The target is a MOSC domain-containing protein from Eubacteriales.

Target sequence: MQSGYVESLQIQRKKGQPFECVTFVELEAGKGIAGDCHALGGEKQIALISSKSKQWIRKQETEGLCFRKFQENIVTQGIDYTLLNEGDILITDQAAIEIGPYTKRCFPECILRQTDRPCVLTSGTCFGKVIKSGKIQIGEQIRHIE

Starting minibinder sequence: HPGESPGERRERRRREADERFAEKLFRILLRLIRSGRRTRRVLRARRVIIEDLNRFFSPEMIRSVLPRVLRSEQ

Backbone model:
């Protein structure tokens, strides 16, 4: 059982528009984040990334294919994503997210893959679906339950 | 559900989602108890999950869900 914090929150109001930083979000069980264009009740309602992975990406001189393409709703600190499995729960004071089966795919066209260099996006990200409605805000504790 | 208004449908679906979440927390708790392990980490994990259940759900919800989980875990 791990514990960490919500470092930042972002939403995309319409496809093709940049993600907007926000200080809180409202999660709707079975749908996603209110006002986010991904809140359609699918398997990828919430995209998450570790702060460690974001820091690693910012330090790379060689840009992997997905560095600009992966866009997240929630950045966490203190959660080791390599310990997250499908069906695990991320729980906050009011809300809960179930980790889904989808992971970030590594494409053969990626320069990092072609040069056999490491990339953290496959192990430092995940998708989930909202299983308990509630508010999440920056600085809030988030716990991993397996 | 015949005769159900849109508002009633929304409230029913919300309650069903809550029931599924409560069931998941109960199953985790039962696995910890049935493991037989009594380390400080396991006992703390049990306590935290019990606190989560009480924080998220009414006593009525807990009473309706617990028997269902206990039957399915036999």
């Amino acid at each position: 059982m791990q514990s960490g914090y919500v470092e930042s929150l972002q939403i995309q109001r319409k496809k093709g528009q940049p993600f907007e930083c926000v200080t809180f979000v409202e999660l709707e069980a079975g749908k996603g984040i209110a006002g986010d264009c991904h809140a359609l009740g699918g398997e990828k309602q919430i995209a998450l990334i570790s702060s460690k992975s974001k820091q690693w990406i910012r330090k790379q001189e060689t840009e992997g294919l997905c560095f600009r393409k992966f866009q997240e709703n929630i950045v966490t600190q203190g959660i080791d994503y390599t310990l997250l499995n499908e069906g695990d729960i991320l729980i906050t004071d009011q809300a809960a997210i179930e980790i889904g089966p989808y992971t970030k795919r590594c494409f053969p066209e990626c320069i990092l893959r072609q040069t056999d260099r490491p990339c953290v996006l496959t192990s430092g990200t995940c998708f989930g679906k909202v299983i308990k409605s509630g508010k999440i805000q920056i600085g809030e504790q988030i716990r991993h339950i397996e | 559900h015949p005769g159900e208004s849109p508002g009633e449908r929304r409230e029913r679906r919300r309650r069903e989602a809550d029931e599924r979440f409560a069931e998941k927390l109960f199953r985790i708790l039962l696995r910890l108890i049935r493991s037989g392990r009594r380390t400080r980490r396991v006992l703390r994990a049990r306590r935290v999950i019990i606190e989560d259940l009480n924080r998220f759900f009414s006593p009525e919800m807990i009473r309706s869900v617990l028997p269902r989980v206990l039957r399915s875990e036999q």

All structures and effects on binding described here are computed predictions, not laboratory measurements.

## Variant 1: I28T+F56V

Binder I28, on helix 1, rests against target I145, while F56, on helix 2, lies across target I91, D93, Q94 and K132. The pair is predicted to be a large regression from the starting design, which remains the running best. No reliable bound arrangement emerges. Shrinking two hydrophobic side chains probably removes too much packing, though their effects cannot be separated.

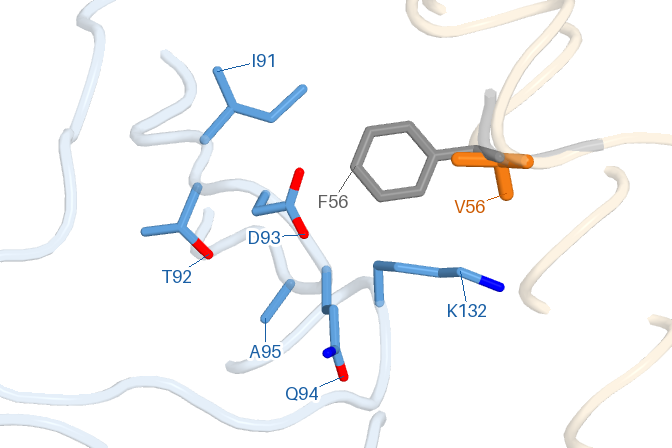
F56V overlaid on the earlier design's pose, with the old side chain gray, the new one orange and target residues, including I91, Q94 and K132, blue. These views use one predicted model apiece and draw its polar contacts as dashes; the description keeps to bonds found in a majority of the models.

## Variant 2: K24Q+D52E

On binder helix 1, K24 forms a salt bridge with target E98, touches I89 and hydrogen-bonds to the G87 backbone. On helix 2, D52 pairs with target R143. These mutations sharply weaken predicted binding, leaving the binder's position uncertain. Losing the lysine's charge or lengthening the acid could each be responsible.

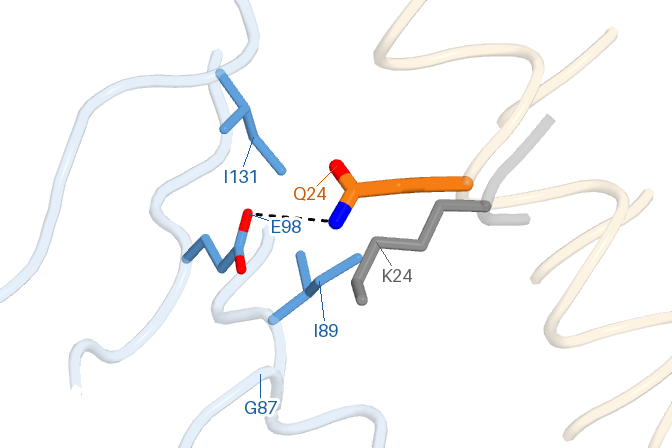
K24Q beside target G87, I89 and E98.

## Variant 3: L25F+D52E

Binder L25, on helix 1, only grazes target I89 and I145, and binder D52 supplies the salt bridge to target R143. The prediction places this variant far below the running best, without a dependable complex. D52E is common to two poor results, suggesting that the acid's reach matters, but it is never tested alone.

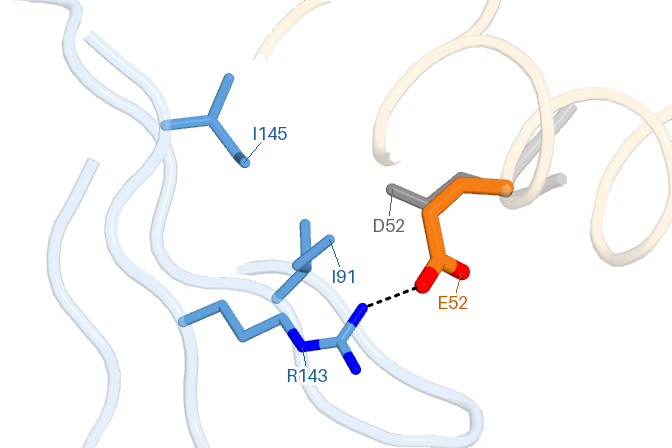
D52E beside target I91, R143 and I145.

## Variant 4: F21W

F21, on binder helix 1, sits in a largely nonpolar patch formed by target I89, I91, A96, I131 and K132. Tryptophan is a major predicted step back from the running best. The binder cannot be placed with confidence, perhaps because the double ring is too large for the patch.

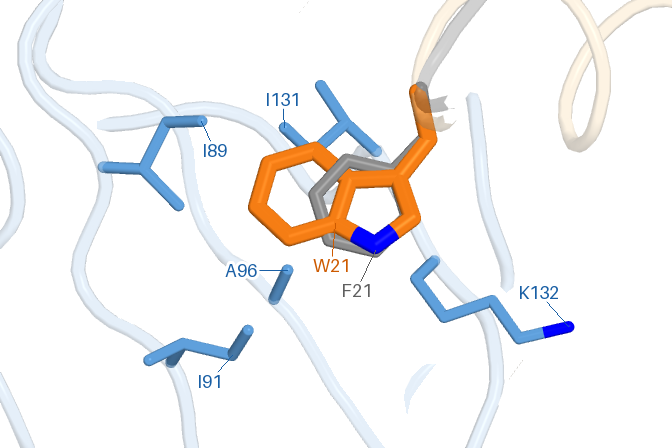
F21W overlaid on the earlier design's pose, among target I89, I91, A96 and I131.

## Variant 5: F56W

This mutation enlarges the binder ring that covers target I91, D93, Q94 and K132. Its computed effect is to weaken binding greatly. There is no trustworthy pose to inspect, but the target loop around D93 and Q94 may have no room for the extra bulk.

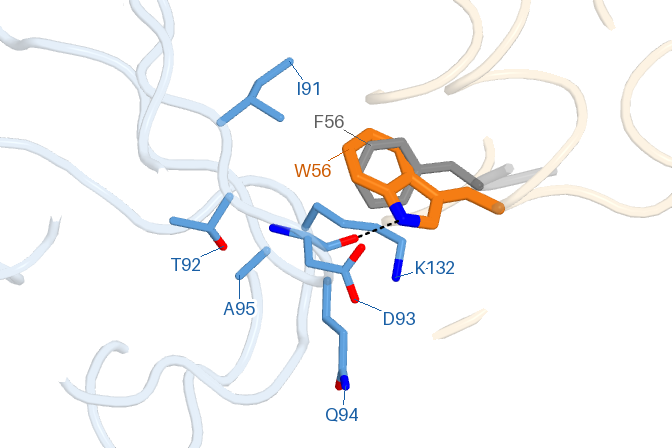
F56W beside target I91, D93, Q94 and K132.

## Variant 6: I49Y

I49, on binder helix 2, contacts target M1. Modelling ranks tyrosine below the running best. The new ring keeps M1 and reaches target I145, and binder R20 and F56 gain contacts. However, binder I28 loses target I145, and binder R55 loses its packing and salt bridge with target D93. The larger side chain seems to shift the interface at a net cost.

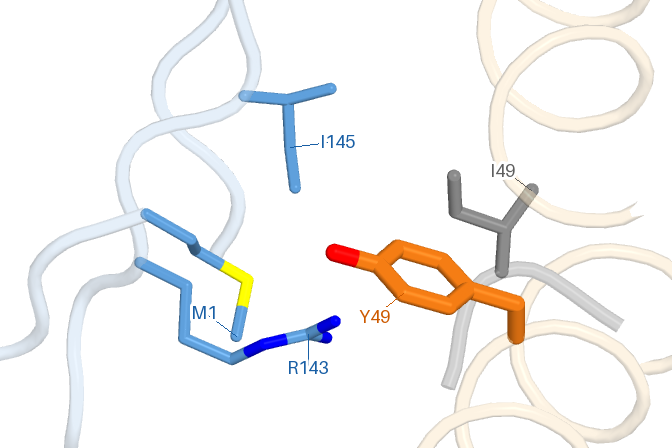
I49Y beside target M1, R143 and I145.

## Variant 7: F56Q

A polar amide replaces the binder ring lying on target I91, D93, Q94 and K132. The result is a predicted regression from the running best. Glutamine hydrogen-bonds to target K132 and the backbone of T92, D93 and A95. Binder F57 also settles against target K132, but binder D18 loses its salt bridge there. The new bonds may not repay that loss and the cost of taking an amide out of water.

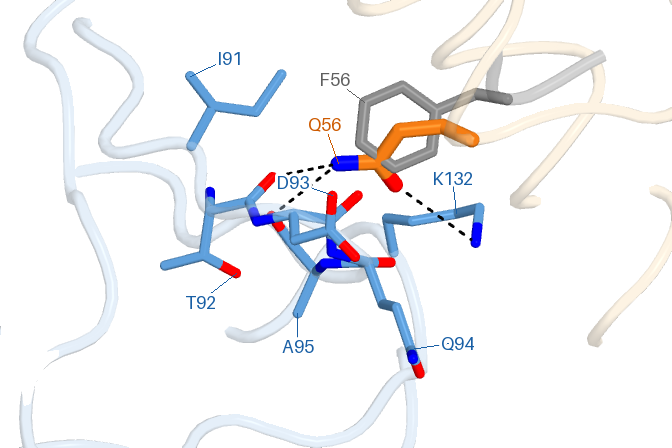
F56Q beside target T92, D93, A95 and K132.

## Variant 8: V48H+E73M

Binder V48, on helix 2, brushes target R143, while E73, on helix 3, has no lasting contact with the target. Together the mutations strengthen predicted binding, and both carry forward in the new running best. H48 only skims target M1 and R143, M73 has no steady partner, and binder K24 adds packing against target E98. These small changes do not explain the gain or show which mutation provides it.

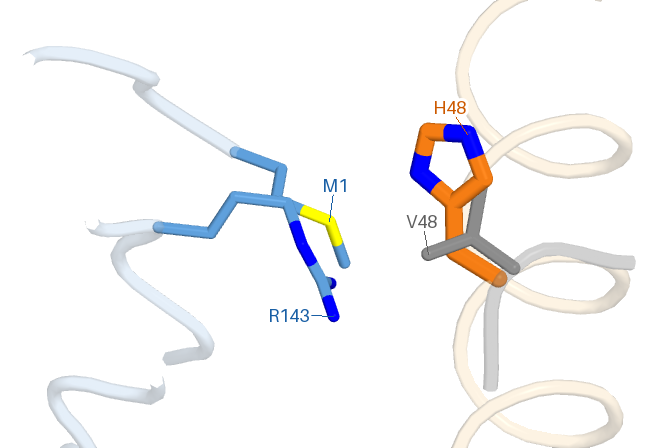
V48H beside target M1 and R143.

## Variant 9: F56E

An acid takes the place of the binder phenylalanine next to target I91, D93, Q94 and K132. The variant is computed to fall far below the running best, and no convincing complex forms. A negative charge is probably costly when partly buried near target I91 and the acidic D93, consistent with the milder loss for neutral glutamine.

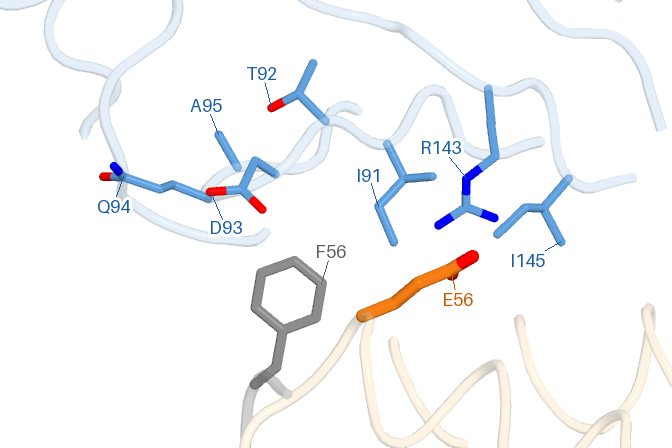
F56E overlaid on the earlier design's pose, near target I91, D93 and Q94.

## Variant 10: F56L

Leucine offers a smaller, still hydrophobic side chain where binder F56 meets target I91, D93, Q94 and K132. It is a large predicted improvement and joins V48H+E73M in the running best. L56 itself touches fewer target residues, just Q94 and K132, but binder D18 and F57 gain packing against target K132, as does binder H48 against target R143. Binder K24 gives up its packing with target E98. Leucine may let its neighbours seat more closely without burying a polar group.

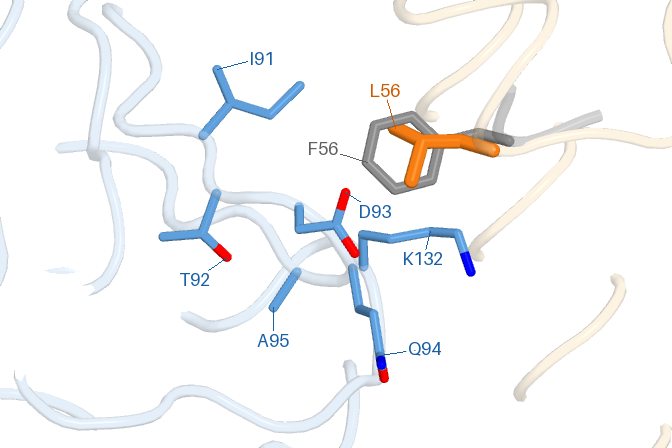
F56L beside target I91, Q94 and K132.

## Variant 11: H48L+L56T

Binder H48 now leans on target R143, and binder L56 on target Q94 and K132. Replacing both is expected to weaken binding severely, and the pose becomes unreliable. Threonine, like the earlier valine, is short and branches near the backbone, which may suit neither the helix nor the reach to the target. Neither is tested alone, however, and losing the histidine could also matter.

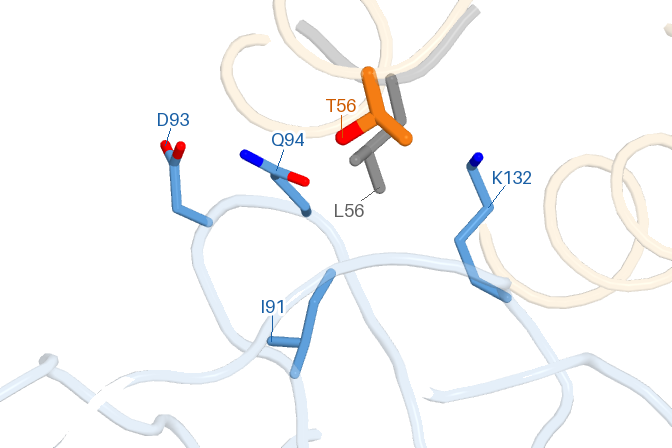
L56T overlaid on the earlier design's pose, near target Q94 and K132.

## Variant 12: R10H+F57D

Binder R10, on helix 1, makes glancing contact with target E28. F57, in the loop after helix 2, rests on target K132. The prediction puts this pair far beneath the running best, with no well-defined binding position. Although aspartate could in principle pair with the lysine, ring packing may be worth more here. A contribution from R10H cannot be excluded.

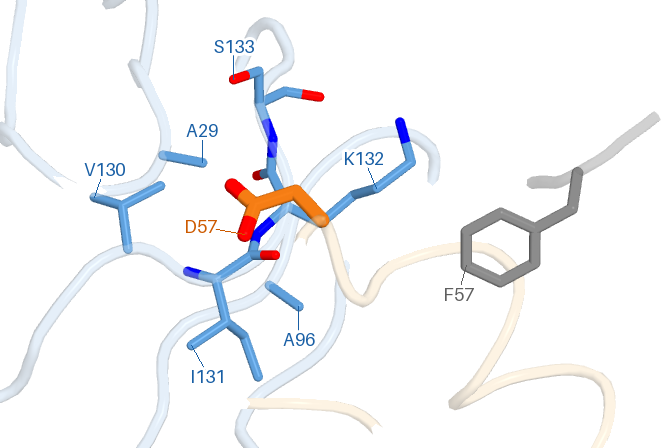
F57D overlaid on the earlier design's pose, near target I131, K132 and S133.

## Variant 13: R14Y

R14, on binder helix 1, scarcely reaches target S133. Tyrosine is modelled as a steep regression from the running best. It lies against target A29, while binder R13 comes close to target K31. Repulsion between those positive charges may contribute, but the contacts do not clearly account for so large a loss.

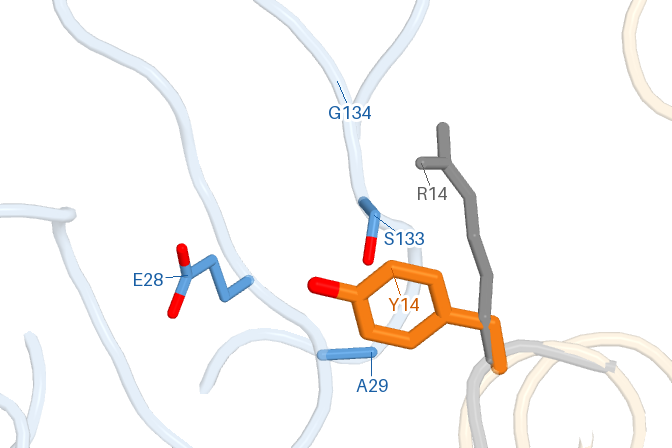
R14Y beside target E28, A29 and S133.

## Variant 14: K24M+A45K

Binder K24 engages target G87, I89 and E98, and A45, on binder helix 2, touches target M1. The mutations leave predicted binding about as it is and are not carried forward. M24 retains target I89 but loses the salt bridge and hydrogen bond, while K45 stays on target M1. Binder I28 and H48 lose their packing with target I145 and R143, respectively. Either the polar contacts of K24 are dispensable or the new side chains compensate.

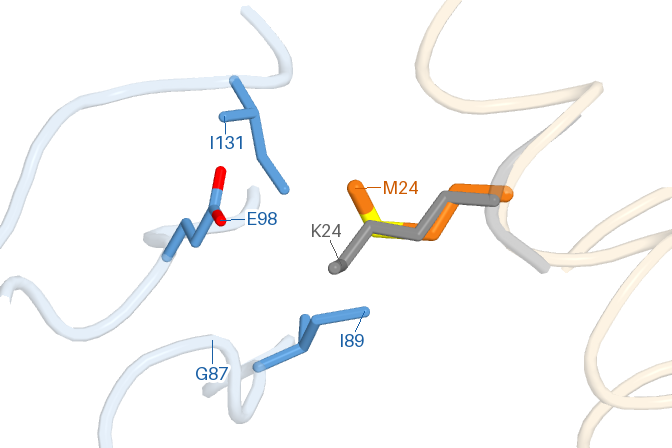
K24M beside target G87, I89 and E98.

## Variant 15: F21Y

This mutation adds a hydroxyl to the binder ring seated among target I89, I91, A96, I131 and K132. Its computed rank is far below the running best, and its placement on the target is unresolved. The hydroxyl may lack space or a hydrogen-bond partner. Taken with F21W, this suggests a patch closely fitted to phenylalanine.

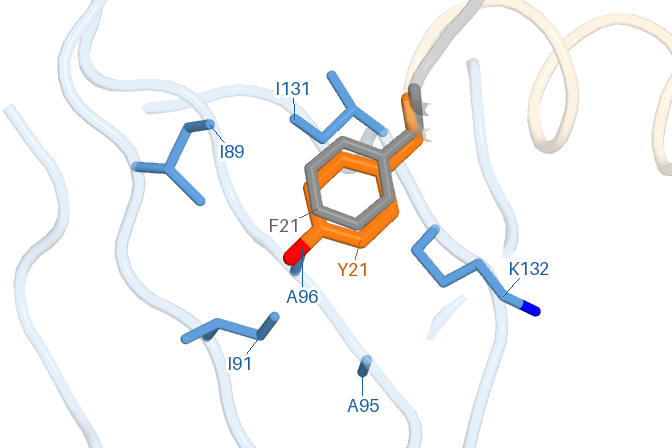
F21Y overlaid on the earlier design's pose, among target I89, I91, A96 and I131.

## Variant 16: D52N

In the running best, binder D52 touches target I91 as well as pairing with R143. Its neutral counterpart is a large predicted setback. N52 keeps the I91 contact but loses the salt bridge, while binder R41 gains one with target E146 and binder H48 meets target I145. Since asparagine nearly preserves the shape, the missing negative charge is the likely cause.

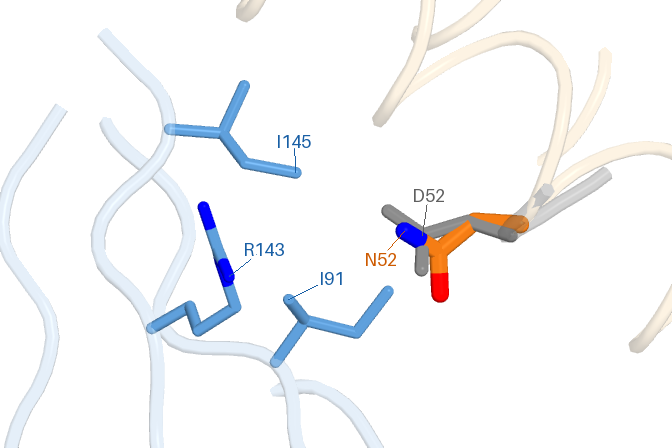
D52N beside target I91, R143 and I145.

## Variant 17: R41W+D52Y

On binder helix 2, R41 has only marginal contact with target M1, whereas D52 holds target I91 and R143. The two mutations make modelled binding much weaker. W41 finds no steady partner, and Y52 keeps target I91 but offers R143 a hydrogen bond in place of the salt bridge. Binder R55 loses its bond to the target T92 backbone, and binder L56 loses target K132. Removing the acid again looks costly, though this pair does not isolate it.

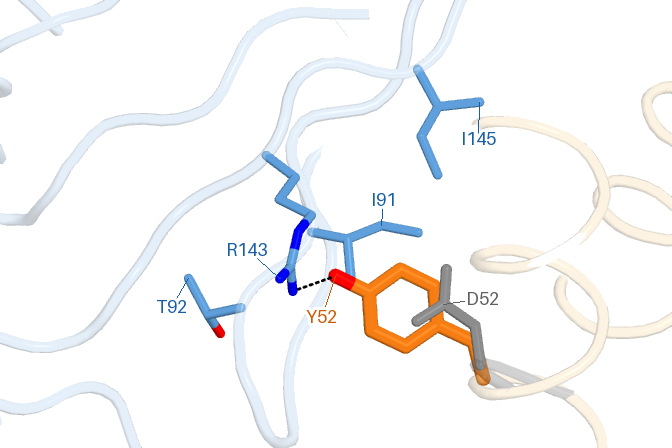
D52Y beside target I91, T92 and R143.

## Variant 18: I28Y

An aromatic side chain replaces the binder isoleucine that meets target I145. Modelling places it far below the running best. Y28 still reaches I145, and binder L56 gains target I91. However, binder K24 loses its hydrogen bond to target G87, and binder H48 its packing with target R143. The bulkier residue may nudge both helices out of their preferred seating.

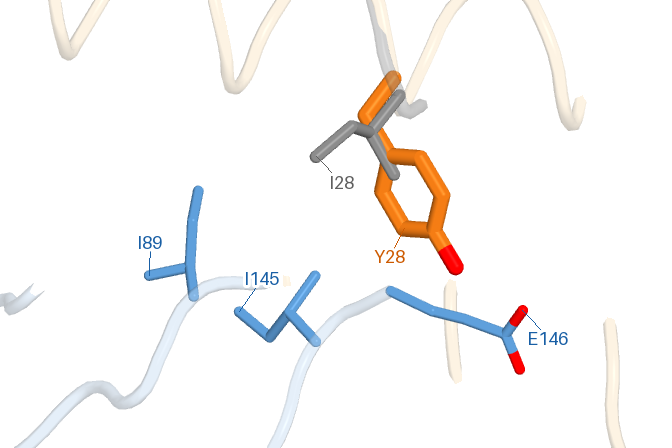
I28Y beside target I89, I145 and E146.

## The overall best and what the target favors

The best design is variant 10, which carries V48H+F56L+E73M. It is predicted to bind far better than the starting design, with a confidently modelled interface.

Final sequence: HPGESPGERRERRRREADERFAEKLFRILLRLIRSGRRTRRVLRARRHIIEDLNRLFSPEMIRSVLPRVLRSMQ

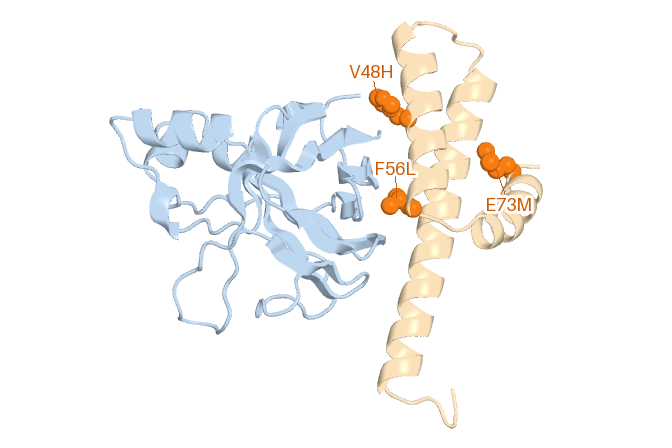
The whole final complex, with the target pale blue, the binder pale orange and side chains that differ from the start as orange spheres.

On binder helix 1, the predictions favor phenylalanine at 21 against target I89, I91, A96, I131 and K132, and isoleucine over tyrosine at 28 against target I145. On helix 2, they favor aspartate at 52 for the salt bridge to target R143, and a medium-sized hydrophobic residue, leucine, at 56 beside target Q94 and K132.

Around this core, the favored arrangement has binder D18 and F57 on target K132, and binder R55 bonded to target T92 and D93. Binder H48, which rests on target R143, is best kept with M73, since their predicted benefit is seen only jointly. Binder positions 24 and 45 appear more flexible, on the evidence of one paired change.

The predictions argue against larger or hydroxyl-bearing rings at binder position 21, tyrosine at 14, 28 or 49, loss of the charge at 52, and bulky, polar or acidic side chains at 56. They favor side chains that fit their own site while preserving their neighbours' contacts with the target.